# Substitutions in a minibinder against an OmpA family protein

The target is an OmpA family protein from Streptosporangiaceae, possibly a single domain of it: MRRHVLAALPVVAALIGPTPAAEVPDANLREAVLDLTLTVEPLQTETGDGPLTKITISSDVLFAFDRAALTPVAARHLAGIAERLRTATGTVRVDGYTDAKGTNAYNAALSRRRAESVKQELDRILGGTPAIVASGHGEADPVAPNTKGGKDDPAGRAKNRRVVIRFES

The starting binder has 79 residues: MELLDAVLRFTAEIEGEEREAVLLRTAEPEPTGDPNVLAHHFEDPEGEPYTLKIEPTEDGLLIESQISGVRRYFRAKLQ

Predicted complex (target, then binder):
Amino acid sequence: MRRHVLAALPVVAALIGPTPAAEVPDANLREAVLDLTLTVEPLQTETGDGPLTKITISSDVLFAFDRAALTPVAARHLAGIAERLRTATGTVRVDGYTDAKGTNAYNAALSRRRAESVKQELDRILGGTPAIVASGHGEADPVAPNTKGGKDDPAGRAKNRRVVIRFES
Amino acid sequence: MELLDAVLRFTAEIEGEEREAVLLRTAEPEPTGDPNVLAHHFEDPEGEPYTLKIEPTEDGLLIESQISGVRRYFRAKLQ
Repeated sequence: MRRHVLAALPVVAALIGPTPAAEVPDANLREAVLDLTLTVEPLQTETGDGPLTKITISSDVLFAFDRAALTPVAARHLAGIAERLRTATGTVRVDGYTDAKGTNAYNAALSRRRAESVKQELDRILGGTPAIVASGHGEADPVAPNTKGGKDDPAGRAKNRRVVIRFES
Repeated sequence: MELLDAVLRFTAEIEGEEREAVLLRTAEPEPTGDPNVLAHHFEDPEGEPYTLKIEPTEDGLLIESQISGVRRYFRAKLQ
């Protein structure tokens, strides 16, 4: 098994953690600087249109890479959303989306399973009321470009990897 | 005390491949003894804690990571 292909490695440790061997003497630490791009974004965004509320959450917070099981952080944040849903009227919708990396069929299946995981956690907290419908849409309906000028756009792809919860109150 | 619900997304190119990671703030920044540097407390989505010492610079941030006793510095540009 090659170490760099292990999907179980923590992504943060792979990016900002040490390499397997120490690379820089103490005297040179500030001189051996790696470049990063940093984006600061809200955990979730919310928009409203009359009685309709739409909450959008990054899939990168909710799930590990390529998985549909909720992270521990996701479960905590969904408890807060569940409290909002206790007074919802009608059916709550949970819609999963991916970026454009991968096949359409793979992305449709992944987004469906992710939306279902969110529904199951909300149902567990709420006891099954209100009714929740989960759907996966794969890479459809991007909210930002997946490419820019013919080149990959990681920032746009990150925005497209999302779960959207829609409800009325 | 209310925590800011912010996600920090890190992107870097490592060996020709783009890597991304997200961290979620868990506490307000703390002083370090260096007036230009604050300690910022995060967790990743799995709940693992990270503390980063961050110094503002003219064009971004200088970030010190210390994981498993090894310190590393990163230059970050905000987007």

The site centers on an extended stretch of the target, Leu34 to Leu43, which pairs through backbone hydrogen bonds with binder strands 1 and 6. Around it, the target offers a hydrophobic helix carrying Val11, Val12, Leu15 and Ile16, a nonpolar patch at Val61 and Val73, and a charged area including Asp60, Arg157 and Arg161.

All structures and effects on binding described here are computed predictions, not measurements. Each variant is compared with its parent, the best design so far.

## 1. Leu8→Phe

Leu8, in binder strand 1, lies against target Leu38 and Val40. Phenylalanine here is favored by the calculation and is carried forward. The ring meets the same residues and probably covers their hydrophobic surface more fully, although contacts also change elsewhere.

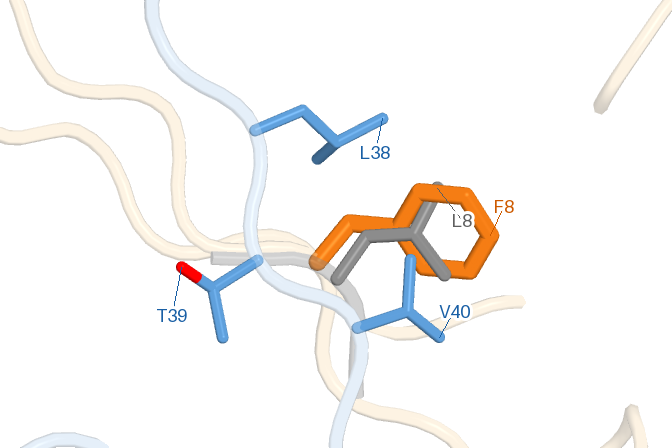
Binder Leu8→Phe, with the old side chain in gray, the new one in orange, and target Leu38, Thr39 and Val40 in blue. Only one of the repeated predictions is pictured each time, with dashes for its possible hydrogen bonds; only those that persist from model to model count as bonds in the text.

## 2. Val7→Pro

Binder Val7 shares a backbone hydrogen bond with target Glu41 and touches target Leu43 and Val61. The calculation disfavors proline. The binder shifts, with Pro7 now pairing with target Leu43, and binder Arg9 with target Glu41 instead of Thr39. Proline lacks a backbone NH, which may force this slip in strand register.

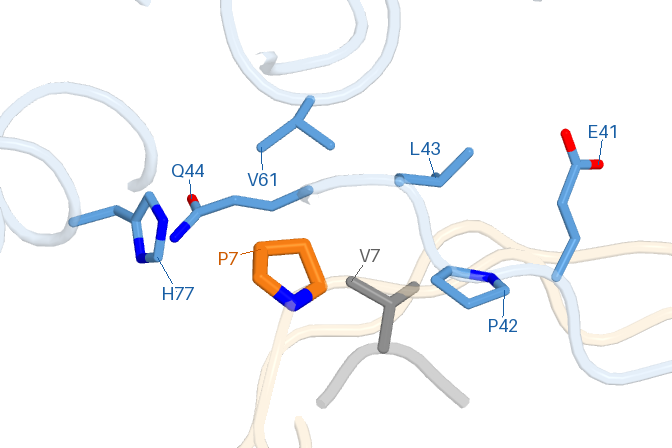
Binder Val7→Pro with target Glu41, Leu43, Gln44, Val61 and His77.

## 3. Arg72→Trp

In binder strand 6, Arg72 rests against target Thr19. This substitution is disfavored. Tryptophan contacts target Arg30 and Ala32 in a shifted pose, and the binder gives up contacts with target Val12 and Leu15. Accommodating the rigid ring may disturb the fit against that helix.

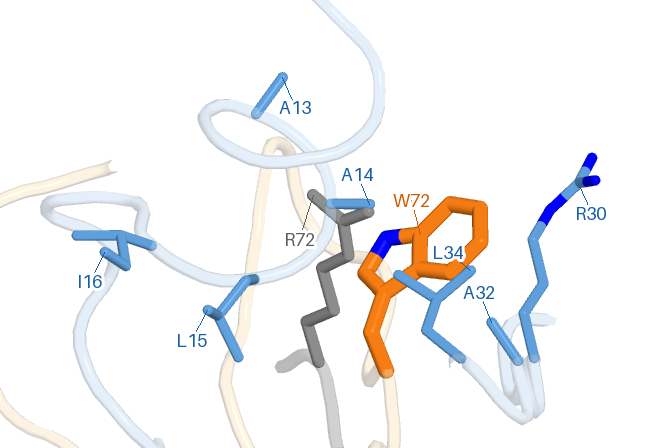
Binder Arg72→Trp with target Leu15, Ile16, Arg30, Ala32 and Leu34.

## 4. Asp5→Leu

The binder loop residue Asp5 meets target Leu43 through a backbone hydrogen bond. Leucine is disfavored by the calculation. It keeps the bond and adds packing against Leu43, but contacts with target Val12, Ile16 and Val73 disappear elsewhere. Those losses may outweigh the local hydrophobic gain.

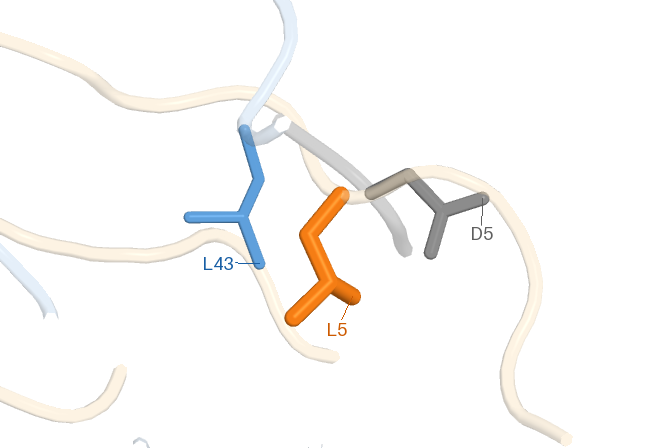
Binder Asp5→Leu beside target Leu43.

## 5. Tyr73→Phe

Binder Tyr73 touches target Leu29 and pairs with the backbone of target Leu34. The calculation has no clear preference, so tyrosine stays. Phenylalanine lies against target Ala27 and Arg30 and pairs with target Val33. Without the hydroxyl, the ring seems to find a comparable arrangement.

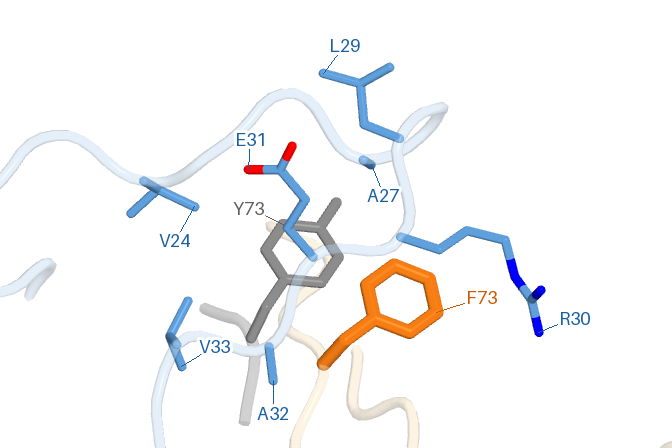
Binder Tyr73→Phe with target Ala27, Leu29, Arg30 and Val33.

## 6. Leu23→Met

Leu23, in binder strand 2, sits against Val12 and Ile16 of the target helix. The variant comes out about level with the parent and is not kept. Methionine reaches the same partners, suggesting that either medium-sized hydrophobic side chain suits this surface.

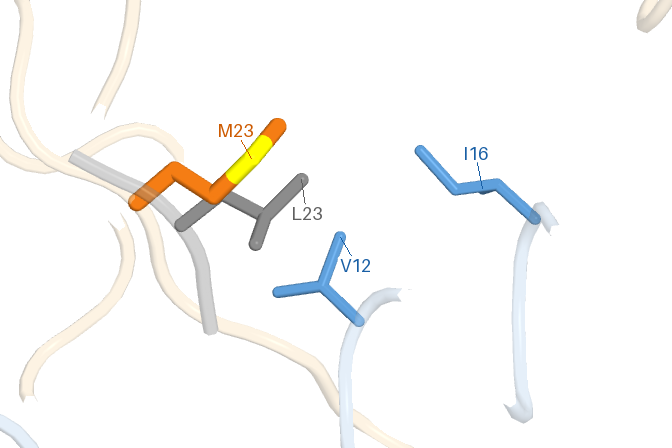
Binder Leu23→Met with target Val12 and Ile16.

## 7. Ala6→Gln

At the start of binder strand 1, Ala6 only grazes target Val40, Glu41 and Leu43. The calculation favors glutamine, which joins Phe8 in the new parent. Gln6 rests against target Val40, plausibly because its methylene groups reach farther than alanine's methyl. Binder Arg9 also gains a hydrogen bond to target Ser58, among other changes, so the benefit may be partly indirect.

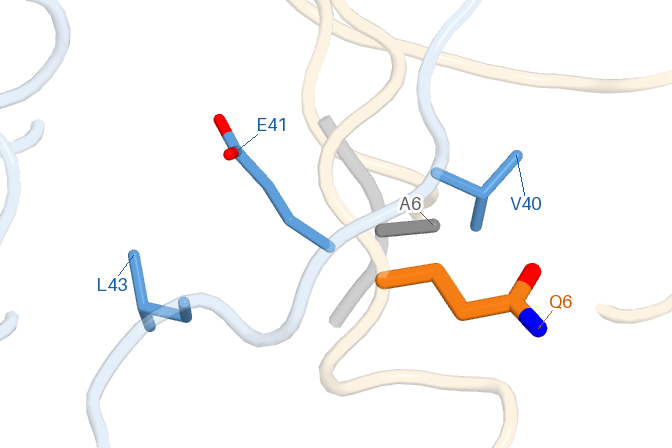
Binder Ala6→Gln with target Val40, Glu41 and Leu43.

## 8. Ala12→Leu

Farther along binder strand 1, Ala12 touches target Leu34. The larger residue is disfavored. Leucine contacts target Leu36 instead, and binder Arg72 loses its hydrogen bond to target Thr19. There may be too little room here for added bulk, even among hydrophobic neighbors.

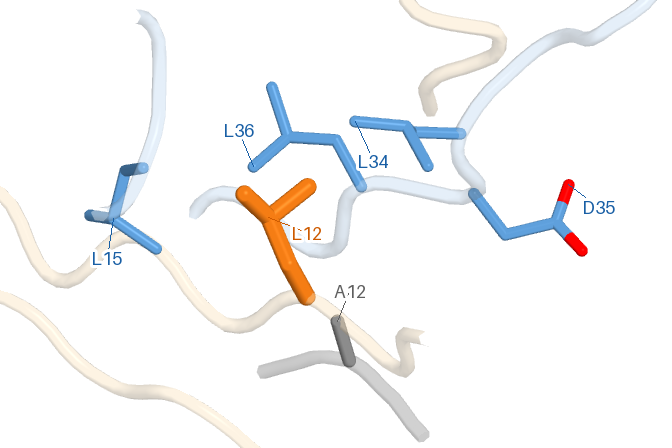
Binder Ala12→Leu with target Leu15, Leu34, Asp35 and Leu36.

## 9. Phe74→Asn

Phe74, in binder strand 6, nestles among target Leu15, Leu34 and Leu36. The calculation is essentially indifferent to asparagine, and the parent stands. Asn74 touches target Ile16 and Leu36, while binder Arg75 loses its backbone bond to target Leu34. New contacts from binder Leu52, Arg72 and Ala76 may compensate for the missing ring.

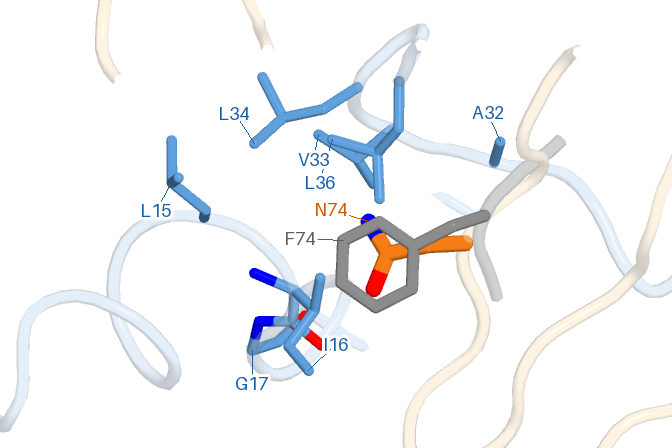
Binder Phe74→Asn with target Leu15, Ile16, Leu34 and Leu36.

## 10. Ala21→Pro

Binder Ala21, in strand 2, lies against target Val11 and Val12. Proline is strongly disfavored by the calculation. It retains only Val11 as a partner, a modest loss for so large an effect. More likely, its constrained backbone and missing NH strain the binder's own sheet.

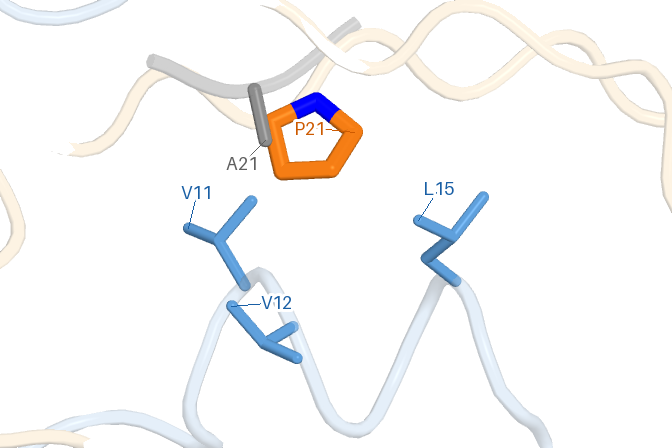
Binder Ala21→Pro with target Val11, Val12 and Leu15.

## 11. Val7→Arg

In the current parent, Val7 touches target Glu41, Leu43 and Val61 and pairs with the Glu41 backbone. The calculation disfavors arginine by a wide margin. Yet Arg7 keeps the pairing and adds a salt bridge to target Glu41 and a hydrogen bond to target Ser58. It leaves target Leu43, and binder Arg9 loses its own bond to Ser58, so the new polar contacts probably come at the expense of a better existing fit.

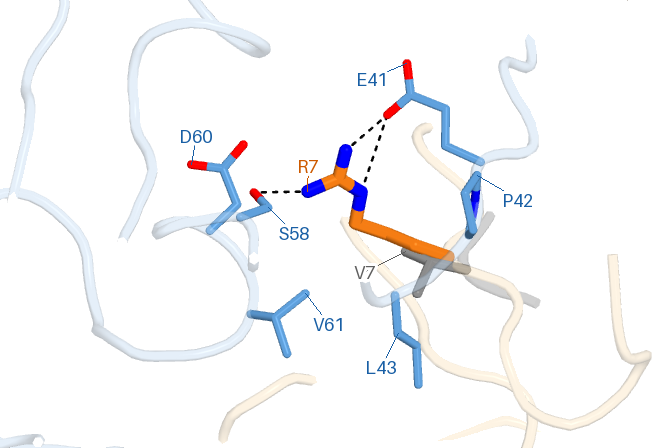
Binder Val7→Arg with target Glu41, Leu43, Ser58 and Val61.

## 12. Arg19→Pro

Arg19, in binder strand 2, makes only glancing contact with target Leu15. This variant is disfavored. Proline merely brushes target Val11, so the contacts do not explain the result. As at binder position 21, distortion of the strand is a plausible cause.

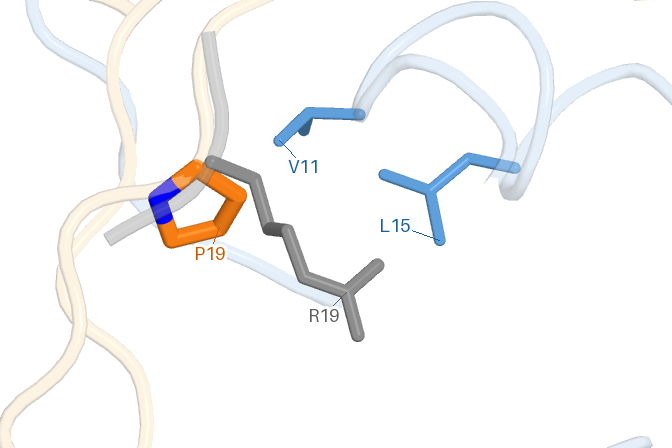
Binder Arg19→Pro with target Val11 and Leu15.

## 13. Val7→Asn

Here a polar residue of similar size replaces binder Val7, which contacts target Glu41, Leu43 and Val61. Asparagine is heavily disfavored by the calculation. It preserves the backbone bond and touches Glu41 and Leu43, but no longer Val61. Together with proline and arginine, this suggests that the position suits a compact, nonpolar residue that readily forms a strand.

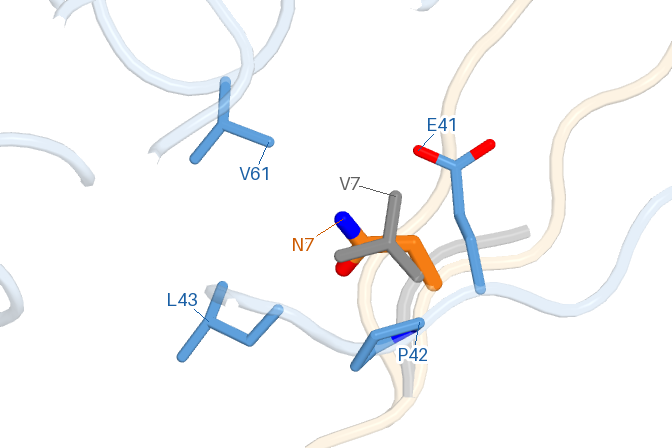
Binder Val7→Asn with target Glu41, Pro42, Leu43 and Val61.

## 14. Glu20→Ile

Binder Glu20, in strand 2, forms a salt bridge with target Arg161 but also sits near the negative charge of target Asp60. The calculation finds little difference, and glutamate remains. Isoleucine hardly reaches either residue. Removing an attraction and a repulsion together may roughly cancel out.

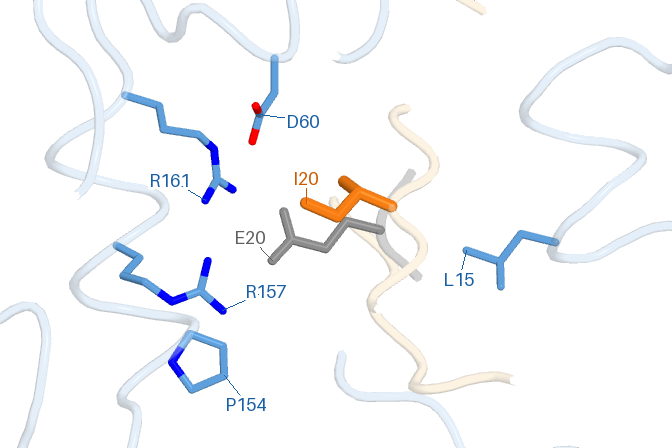
Binder Glu20→Ile with target Leu15, Asp60, Arg157 and Arg161.

## 15. Phe10→Tyr

The ring of binder Phe10, in strand 1, rests on target Leu36 and Leu38. Adding a hydroxyl is strongly disfavored. Tyrosine keeps these partners and also reaches target Leu15. The likely cost is placing a polar group among leucine side chains, which cannot hydrogen-bond to it.

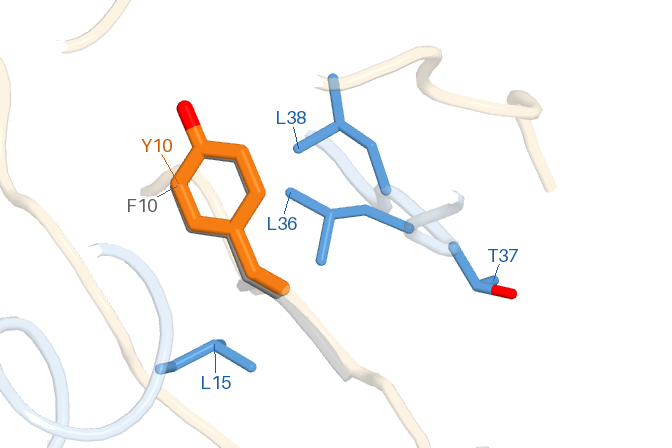
Binder Phe10→Tyr with target Leu15, Leu36, Thr37 and Leu38.

## 16. Phe10→Trp

This substitution enlarges the same binder ring beside target Leu36 and Leu38. The calculation disfavors tryptophan, and the parent is retained. Those contacts persist, leaving no obvious explanation. Taken with tyrosine, the result suggests a preference for a wholly nonpolar ring of phenylalanine's size.

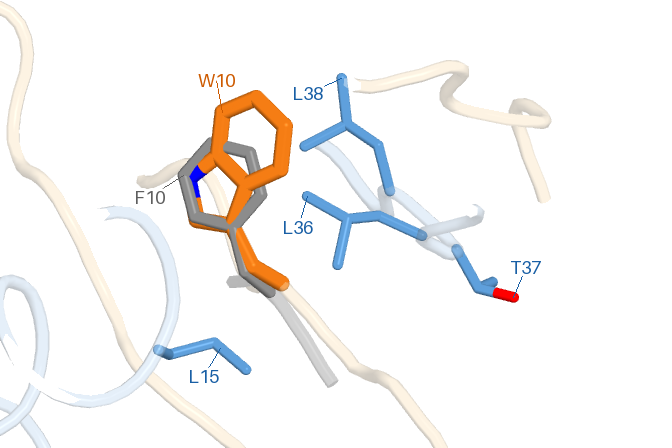
Binder Phe10→Trp with target Leu15, Leu36, Thr37 and Leu38.

## The final design

The best design combines Leu8→Phe and Ala6→Gln, and the calculation strongly favors it over the start, with a confidently predicted interface.

Its sequence is: MELLDQVFRFTAEIEGEEREAVLLRTAEPEPTGDPNVLAHHFEDPEGEPYTLKIEPTEDGLLIESQISGVRRYFRAKLQ

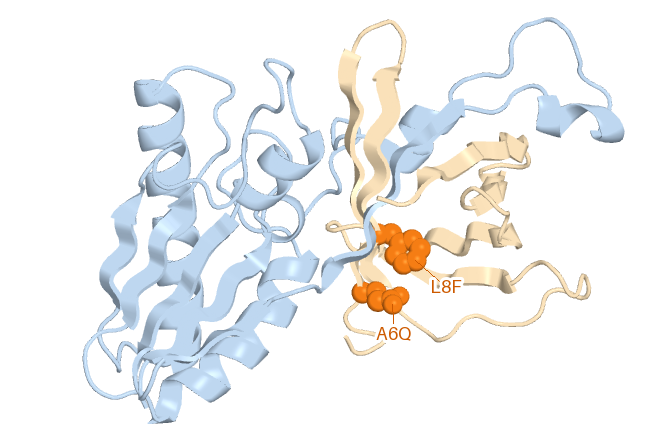
The final complex, with the target in pale blue, the binder in pale orange, and binder Gln6 and Phe8 side chains as orange spheres.

## What this target wants from a binder

The predictions favor a binder that pairs strands 1 and 6 with the target's Leu34 to Leu43 stretch and covers its hydrophobic side chains. In strand 1, they favor glutamine at position 6 to reach target Val40, compact nonpolar valine at 7, phenylalanine at 8 and 10 over target Leu36, Leu38 and Val40, and small alanine at 12.

Binder Ala21 and Leu23 meet the target's hydrophobic helix, and Arg72 is preferred over tryptophan beside target Thr19. Binder Arg9 and Arg75 supply modelled backbone bonds and salt bridges, though neither is varied here. Binder positions 20, 23, 73 and 74 each tolerate the one alternative tried, without gain.

The predictions argue against proline in binder strands 1 and 2, polar or charged replacements at position 7, a larger or more polar ring at 10, and extra bulk at 12. Added contacts, even salt bridges, do not reliably improve predicted binding, so each needs weighing against the packing and backbone pairing it displaces.